# A helical minibinder on a bacterial cold-shock protein

The surface covered by the binder was a stretch of β-strands and adjoining loops on a bacterial cold-shock protein, where aromatic and aliphatic side chains lay among polar ones. The binder, 64 residues long, rested two helices against it.

Target sequence: MAGREQNQEPTERRDLFHQGIISKLFPSNNMGLVRTESGREVPFSFEFVVLLGEAKKPADLSEGQEVGYDLGWTSKGLRVTTIKAYPAPTPAAGDPSSEGEGSQGQDLPS

Starting binder: SEEEEFDIDKLKEMINILDSTMKKMKNAESEEEFKIYLKHYIEASKELEKYIKKAIKELKKKLQ

Predicted starting complex, target first:
């Protein structure tokens, strides 16, 4: 089970995906943007995008989330066609390292 | 909109995306994933064909 496509890449990369950040989400328009390493923002459609990893639906995605992604050419141009959501930045077991556990109630994943 | 020059780097990127999409199809874990990647492959292939046809047309003009 572990080591799916990720083991197919013997380089430093964990898998075949580019690394980027979800910079914006527009749920009412069923779309969002992924910011690439170069700083470009490439759109994706909630309807078309393939979700892998920890996300099962677009509502599982958050702005600022680091993701793996893939690109595709469409009649409208370049689009993000696949988004892989990595495990949440929750350490092994209830590690209150970055947020005020129970106190602040807000924790940034990462 | 005014495509004066053929861009070989764009062509390379289009081809690389087709190859990447084919890999995703081979590694799809469900029929739903496979159908989505197949749809993406077909669409990208059509865009590549359009681009190549445009490039050939422009080359013909330059050879005149």
């Amino acid at each position: 089970m572990a080591g799916r496509e990720q083991n197919q890449e013997p380089t430093e990369r964990r898998d075949l995906f580019h690394q980027g950040i979800i910079s914006k989400l527009f749920p009412s328009n069923n779309m969002g943007l992924v910011r690439t390493e170069s700083g470009r923002e490439v759109p994706f459609s909630f309807e078309f995008v393939v979700l892998l990893g920890e996300a099962k639906k677009p509502a599982d995605l958050s702005e600022g989330q680091e993701v793996g992604y893939d690109l595709g050419w469409t009649s409208k141009g370049l689009r993000v066609t696949t988004i892989k959501a990595y495990p949440a930045p929750t350490p092994a077991a209830g590690d209150p390292s970055s947020e005020g556990e129970g106190s602040q109630g807000q924790d940034l994943p990462s | 909109s005014e495509e004066e020059e053929f861009d070989i780097d764009k062509l390379k990127e289009m081809i690389n995306i087709l190859d990447s999409t084919m890999k995703k199809m081979k590694n799809a874990e469900s029929e739903e994933e496979f159908k989505i990647y197949l749809k993406h492959y077909i669409e990208a292939s059509k865009e590549l064909e359009k681009y190549i046809k445009k490039a050939i047309k422009e080359l013909k003009k330059k050879l005149q």

In the starting model, helix 1 ran from the target's Trp73 past its Gly72 and Leu71 to its Asp70 and Phe17. Helix 2 lay against the target's Val50, Thr81, Thr74 and Ser75. All structures and binding effects described here were computed, and none was measured. At each step, a script mutated the working design, meaning the best binder so far, and the variant was compared with it.

## The Trp73 region and nearby helix positions

Step 1 tried E47F, and the predicted effect was negative. The binder's Glu47 had rested against the target's loop residues Thr74 and Ser75, whereas the variant could not be placed on the target with confidence. A bulky, nonpolar ring may have been a poor partner for these small, hydroxyl-bearing residues. Glu47 stayed.

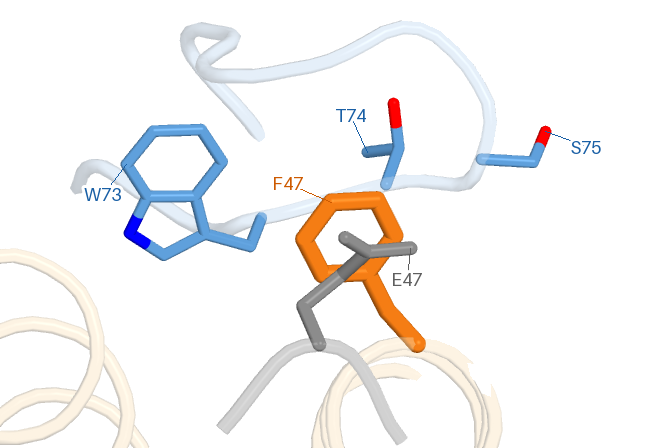
E47F beside the target's Trp73, Thr74 and Ser75, with the old side chain gray, the new one orange and target residues blue. Here and below, any dashes link polar atoms that lie close in one sampled model; the discussion ignores those that don't recur across predictions.

In step 2, K10F+K60I underperformed in silico and was dropped. The binder's Lys10 had leaned on the target's Trp73, as a lysine can through its long hydrocarbon stem, while Lys60 on helix 2 had no lasting contact. The variant's binding mode was uncertain, and the two mutations could not be judged separately.

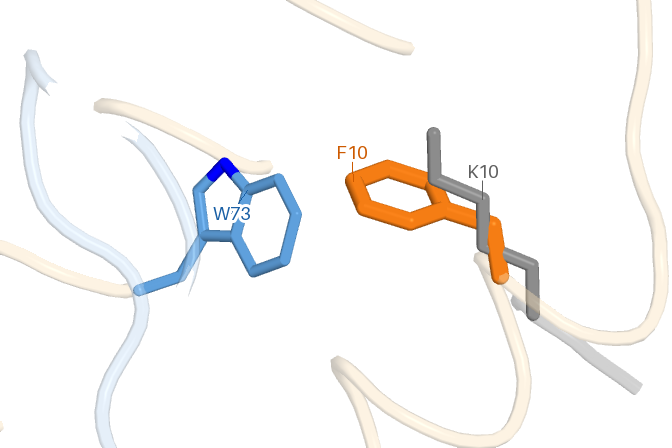
K10F next to the target's Trp73.

The predicted effect of N16A, in step 3, was neutral. Neither asparagine nor alanine at this helix 1 position engaged the target consistently, which probably explained the indifference. The working design kept Asn16.

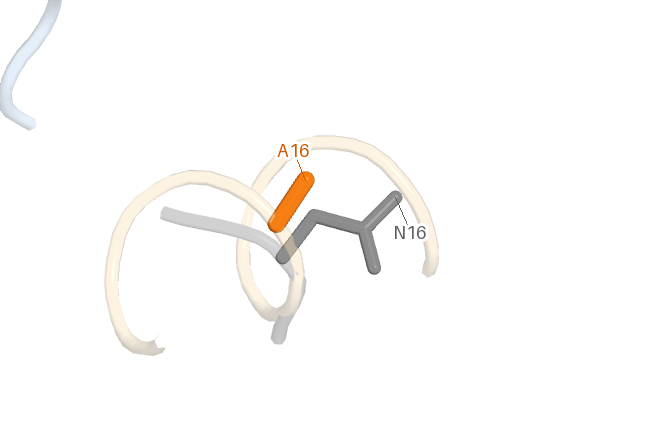
N16A, with no target residue near enough to draw.

Step 4 combined K10F+H40R, with a negative predicted effect. Both positions had touched the target, Lys10 at its Trp73 and His40, on helix 2, at its Thr81. Afterwards no dependable pose emerged. Arginine is longer than histidine and almost always charged, so it may have fitted badly against the strands, but K10F could equally have been responsible. Both were discarded.

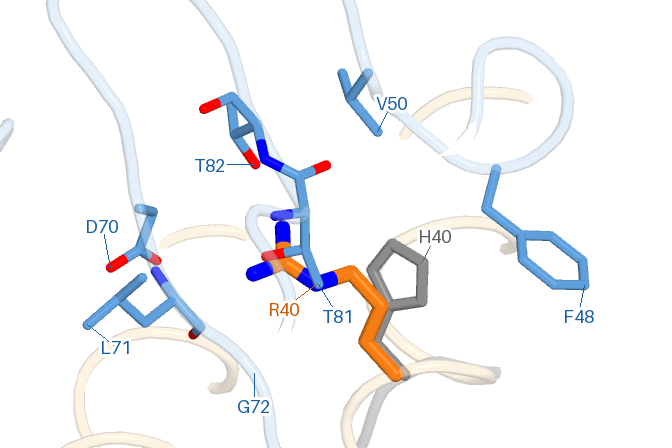
H40R overlaid on the earlier pose, near the target's Val50, Asp70, Leu71, Gly72, Thr81 and Thr82.

M14I underperformed in silico in step 5. The binder's Met14 had packed against the target's Trp73, and with isoleucine the complex was no longer modelled reliably. Both side chains are hydrophobic, so shape was the likelier cause: methionine can bend along an indole ring, while isoleucine branches close to the backbone and reaches less far. Met14 remained.

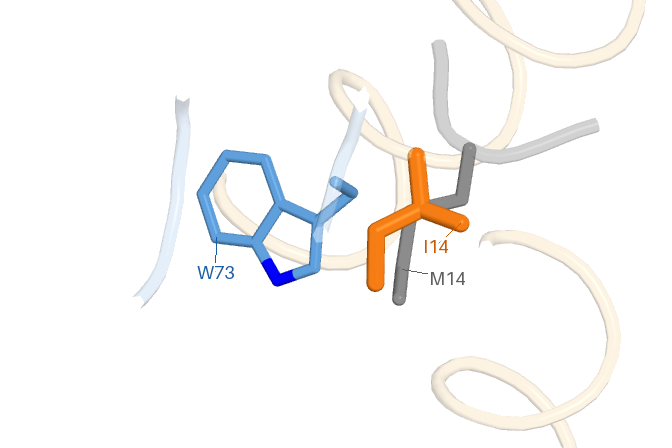
M14I against the target's Trp73.

For E47D in step 6, the predicted effect was negative, and the mutation was not kept. Aspartate preserved the charge of the binder's Glu47 but was one methylene shorter. The contact with the target's Thr74 and Ser75 gave way to an uncertain pose, suggesting that charge alone was not enough. Reach may have mattered, as may glutamate's greater preference for helices.

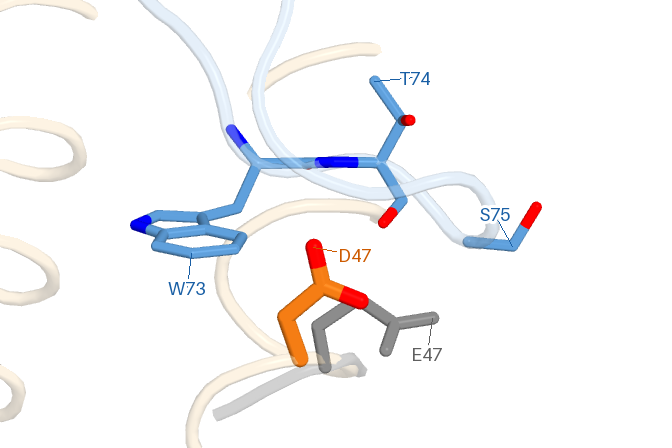
E47D overlaid on the earlier pose, beside the target's Trp73, Thr74 and Ser75.

Step 7, K10F+E13D, underperformed in silico. Beside Lys10 and its contact with the target's Trp73, the binder's Glu13 had only grazed the target's Trp73 and Leu78. The variant had no well-defined position on the target and was set aside. Every variant carrying K10F had so far fared worse, but each had also carried a second mutation.

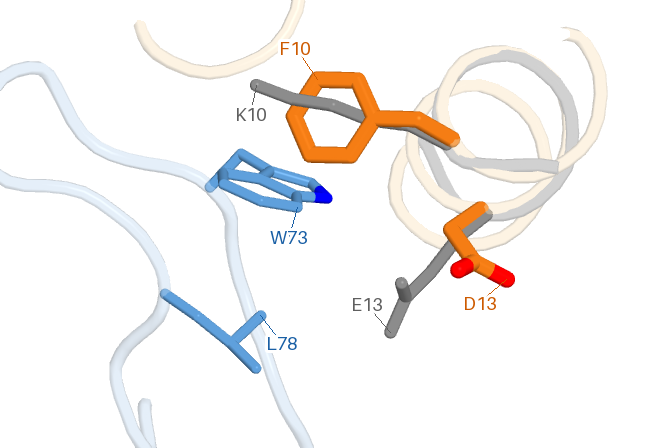
E13D and K10F overlaid on the earlier pose, near the target's Trp73 and Leu78.

## Helix 2 over the strands and the loop

Step 8 made Y37F, and the predicted effect was positive. The binder's Tyr37 had packed on the target's Val50, whereas Phe37 lay against the target's Phe17. On helix 1, Glu13 also came to rest on the target's Trp73. Removing the hydroxyl plausibly let the ring settle beside another aromatic without burying a polar group. The variant became the working design.

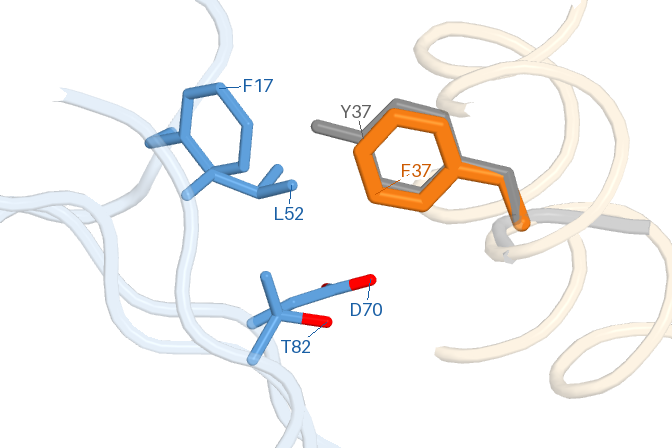
Y37F near the target's Phe17, Leu52, Asp70 and Thr82, with the Tyr37 binder overlaid on the Phe37 pose.

With E47T, step 9 underperformed in silico. The binder's Glu47 now touched the target's Trp73 as well as its Thr74 and Ser75, and the threonine variant yielded no trustworthy pose. An aromatic ring, a shorter acid and a small polar residue had all done worse here, which pointed to a need for glutamate's combination of length and flexibility. Glu47 was retained.

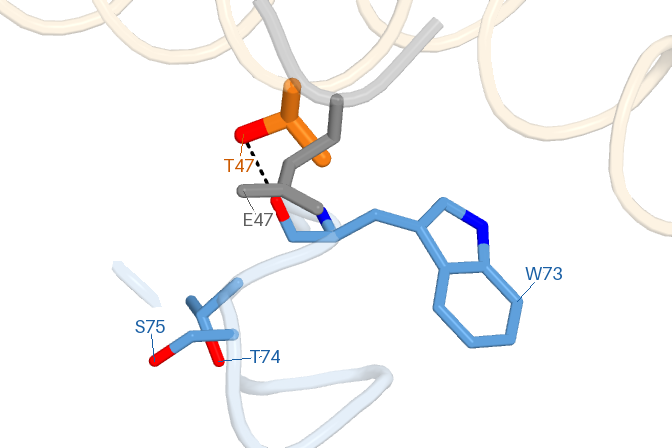
E47T facing the target's Trp73, Thr74 and Ser75.

N27L+H40T followed in step 10, with a strongly negative predicted effect. The binder's Asn27 had touched the target's Leu16, while His40 had packed on the target's Val50 and Thr81 and hydrogen-bonded to its Thr82. The variant could not be positioned reliably. Threonine was probably too short to stand in for the histidine, although N27L may have contributed. Neither was carried forward.

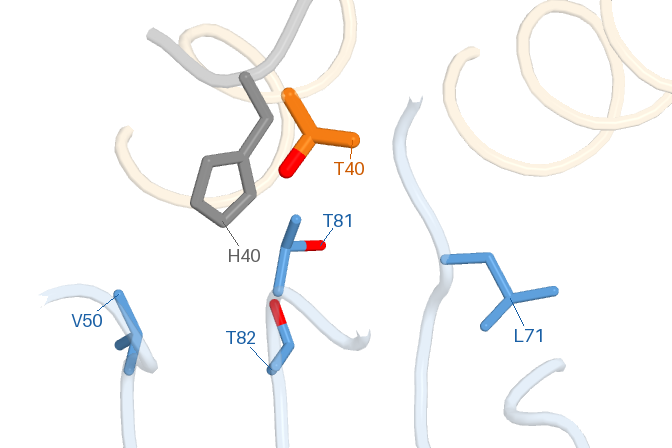
H40T near the target's Val50, Leu71, Thr81 and Thr82.

## Around Asp70 and the neighboring strands

In step 11, S20G outperformed the working design in silico and was adopted. The binder's Ser20 had hydrogen-bonded to the target's Asp70 in the starting model, but by now it merely brushed the target's Asp70 and His18. Gly20 made no consistent contact, so the contacts did not explain the gain. Removing the side chain may have given helix 1 more room.

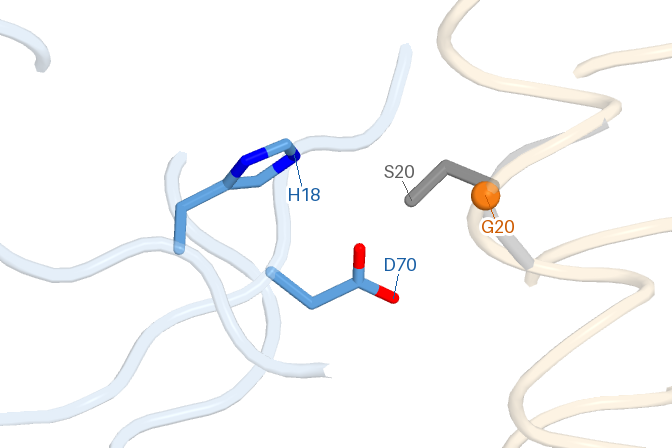
S20G near the target's His18 and Asp70.

Step 12 tested H40Q, which underperformed by a wide margin in silico. The binder's His40 had been lying on the target's Thr81, and with glutamine the pose became uncertain. Glutamine can mimic some of histidine's hydrogen bonding but lacks its flat ring. This single mutation suggested that the ring itself mattered, in keeping with the earlier variants containing arginine and threonine. His40 stayed.

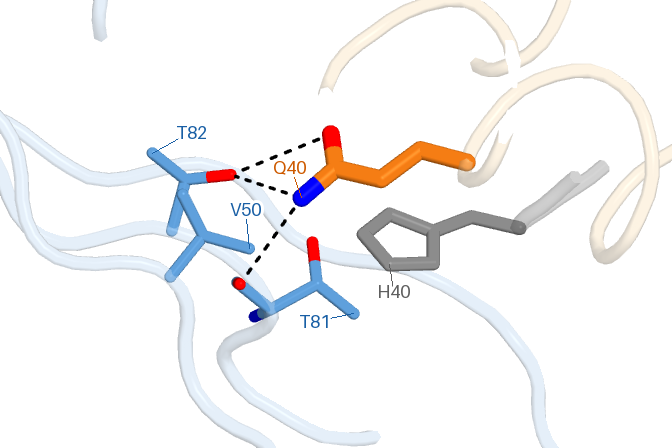
H40Q beside the target's Val50, Thr81 and Thr82.

The predicted effect of F37N in step 13 was negative. The binder's Phe37 had packed against the target's Phe17, whereas Asn37 held no steady contact. A small polar amide presumably could not cover this nonpolar spot. The binder's Glu47 picked up a contact with the target's Ser75, but that did not make up the difference, and Phe37 was kept.

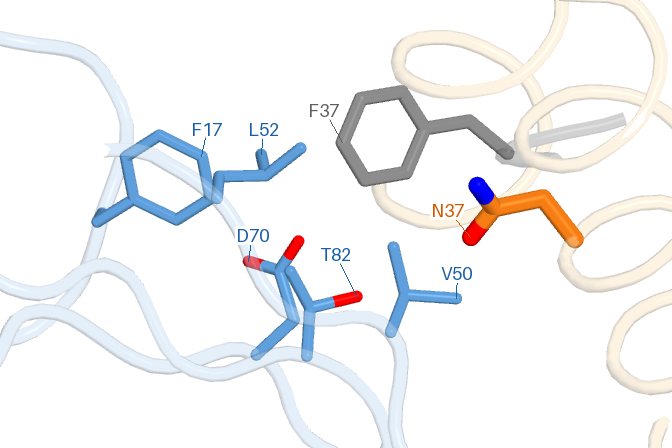
F37N among the target's Phe17, Val50, Leu52, Asp70 and Thr82.

Step 14 introduced I8P+D9G+D19E+K24H, which outperformed the working design in silico. Of these helix 1 positions, only 24 was in regular contact with the target, before or after. The binder's Lys24 had packed on the target's Leu16, Phe17 and Asp70, with a salt bridge to that aspartate and a hydrogen bond to the leucine's backbone. His24 kept the packing, lost the backbone bond and replaced the salt bridge with a hydrogen bond to Asp70.

A ring may have suited this partly hydrophobic patch, but proline and glycine could also have reshaped the beginning of the helix. No single mutation could be credited, and all four were carried forward.

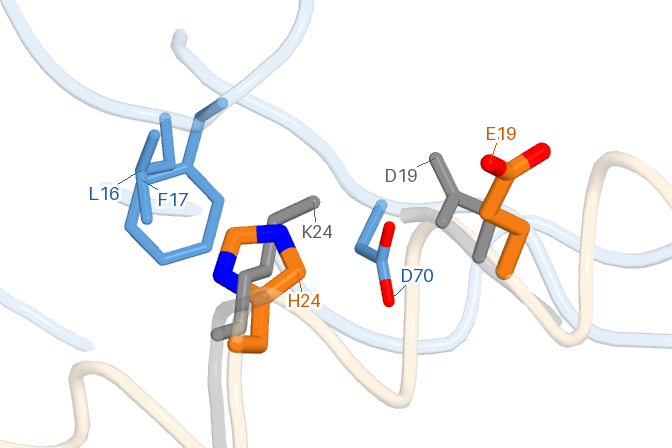
K24H and D19E, shown with the target's Leu16, Phe17 and Asp70.

F37G, in step 15, had a large negative predicted effect and was rejected. The binder's Phe37 had by then been in contact with the target's Phe17, Asp70 and Thr82, and without its side chain no convincing pose was found. Glycine probably left a gap, and may also have loosened helix 2. Together with the tyrosine and asparagine results, this pointed to a preference for a large, fully nonpolar ring.

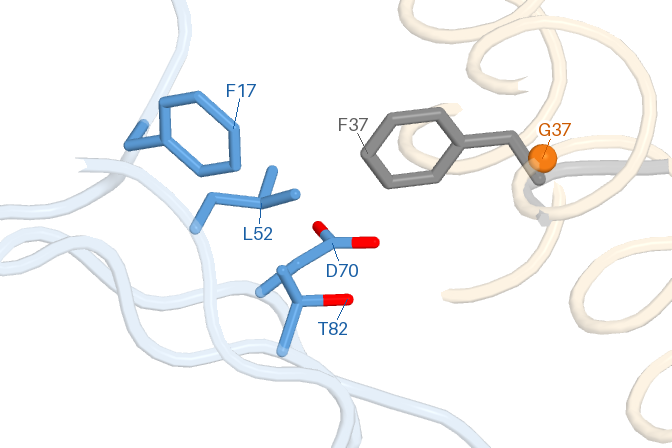
F37G overlaid on the earlier pose, near the target's Phe17, Leu52, Asp70 and Thr82.

## The Leu71–Trp73 strand and the binder's outer surface

Step 16 paired I17V+A44G, and the predicted effect was strongly positive. The binder's Val17 packed on the target's Leu71, Gly72 and Trp73, just as Ile17 had. Gly44 on helix 2, like Ala44 before it, only skimmed the target's Trp73. The differences appeared elsewhere: the binder's Thr21 formed hydrogen bonds to the target's Asp70 and to the backbone of its Leu71, while His24 lost its hydrogen bond to Asp70.

Each mutation removed a methyl group, which may have let the helices sit closer to the strand and brought Thr21 within reach. Their separate contributions were unknown, and both entered the working design.

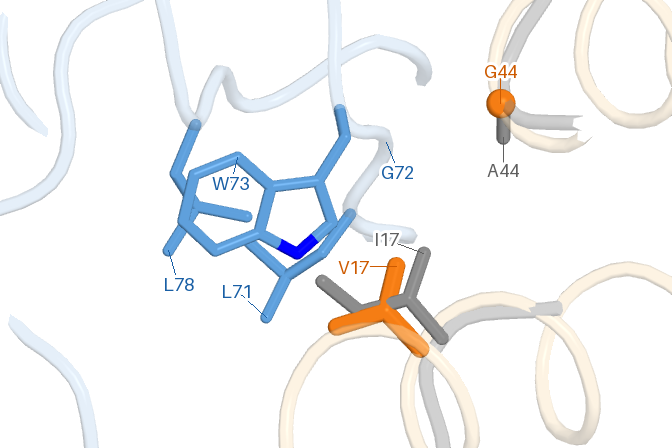
I17V and A44G near the target's Leu71, Gly72, Trp73 and Leu78.

Step 17 tried K10F alone, and it underperformed in silico. The binder's Phe10 packed against the target's Trp73, as Lys10 had, so the contacts offered no clear explanation. The flexibility or charge of lysine may have suited the site better than a rigid ring. The result agreed with the earlier double mutants containing K10F without clearing their other mutations. Lys10 remained.

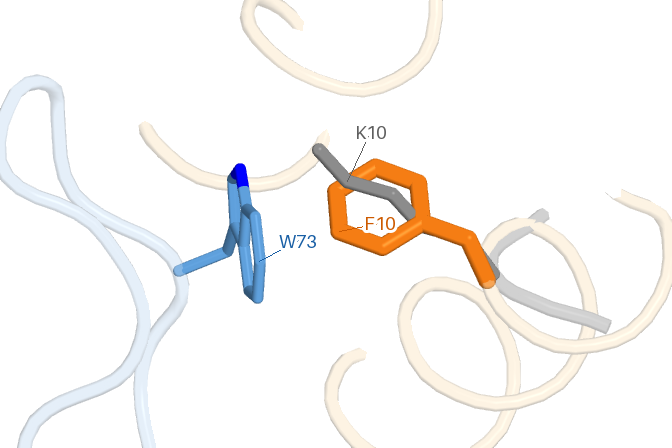
K10F alongside the target's Trp73.

In step 18, V17I+E47D fell far short of the working design in silico. The binder's Val17 had sat on the target's Leu71, Gly72 and Trp73, and Glu47 on the target's Trp73 and Thr74. The variant's placement was uncertain. The restored methyl group may have crowded the strand, but isoleucine had been accommodated in earlier designs and E47D had already done worse by itself, so the loss could not be pinned on position 17. Both mutations were dropped.

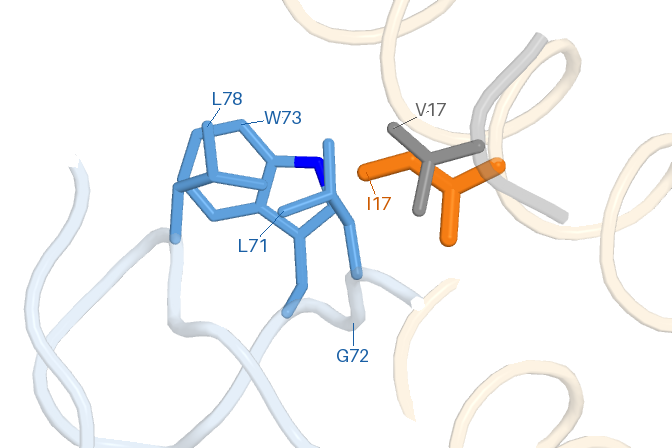
V17I against the target's Leu71, Gly72, Trp73 and Leu78.

E49I, in step 19, left the computed outcome essentially unchanged. Neither residue at this helix 2 position had a sustained contact with the target, so trading a charge for a hydrophobic group probably mattered little to the interface. Glu49 was kept.

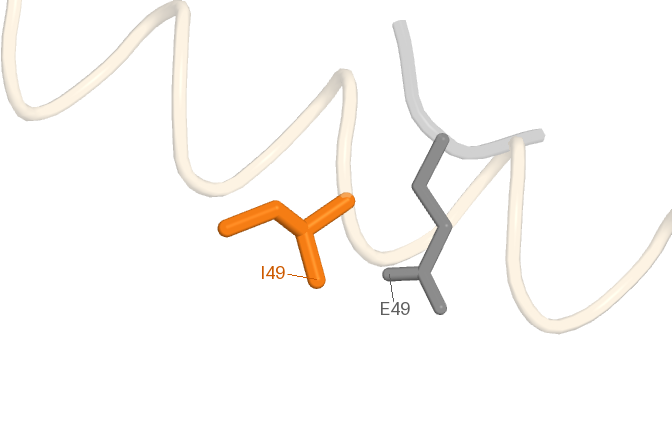
E49I, with no target residue close enough to show.

## The interface as a whole

The best design overall came from step 16 and carried I8P+D9G+I17V+D19E+S20G+K24H+Y37F+A44G. It far outperformed the starting binder in silico, and its interface was predicted with confidence.

Final binder: SEEEEFDPGKLKEMINVLEGTMKHMKNAESEEEFKIFLKHYIEGSKELEKYIKKAIKELKKKLQ

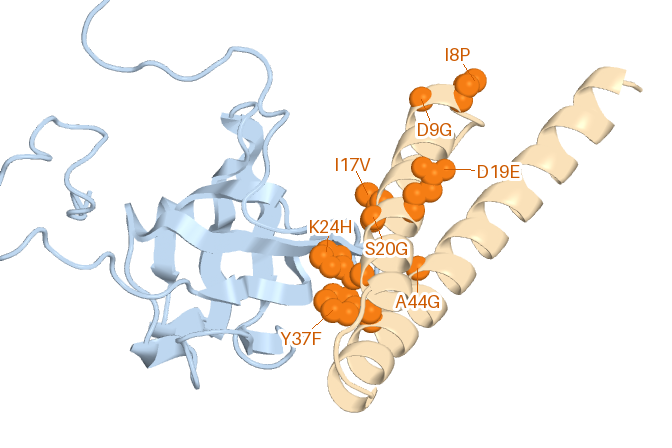
The final complex, with the target pale blue, the binder pale orange and side chains that differ from the start as orange spheres.

Around the target's Trp73, the predictions favored long, flexible binder side chains: Lys10, Met14 and Glu47, the last also reaching the target's Thr74. Among these, the binder's Val17 covered the target's strand from Leu71 to Trp73. Small residues were favored nearby, with Gly20 supported on its own and Val17 and Gly44 only as a pair.

Across the strands, the predictions favored rings on helix 2. The binder's Phe37 supplied a nonpolar one against the target's Phe17, Leu52, Asp70 and Thr82. His40 supplied a polar one against the target's Val50 and Thr81, with the binder's Ile36 also on Val50.

The modelled polar links came from the binder's Thr21, hydrogen-bonded to the target's Asp70 and Leu71 backbone, and from Glu13, in a salt bridge with the target's Arg40. The binder's His24 covered the target's Leu16, Phe17 and Asp70, and Asn27 also touched that leucine. None of these four binder positions was varied alone.

The predictions argued against phenylalanine at binder positions 10 and 47, isoleucine at 14, a shorter side chain at 47, replacing the histidine at 40, and a hydroxyl or a small residue at 37. Binder positions 16 and 49, which had no steady target contact, tolerated the substitutions tried with no predicted gain.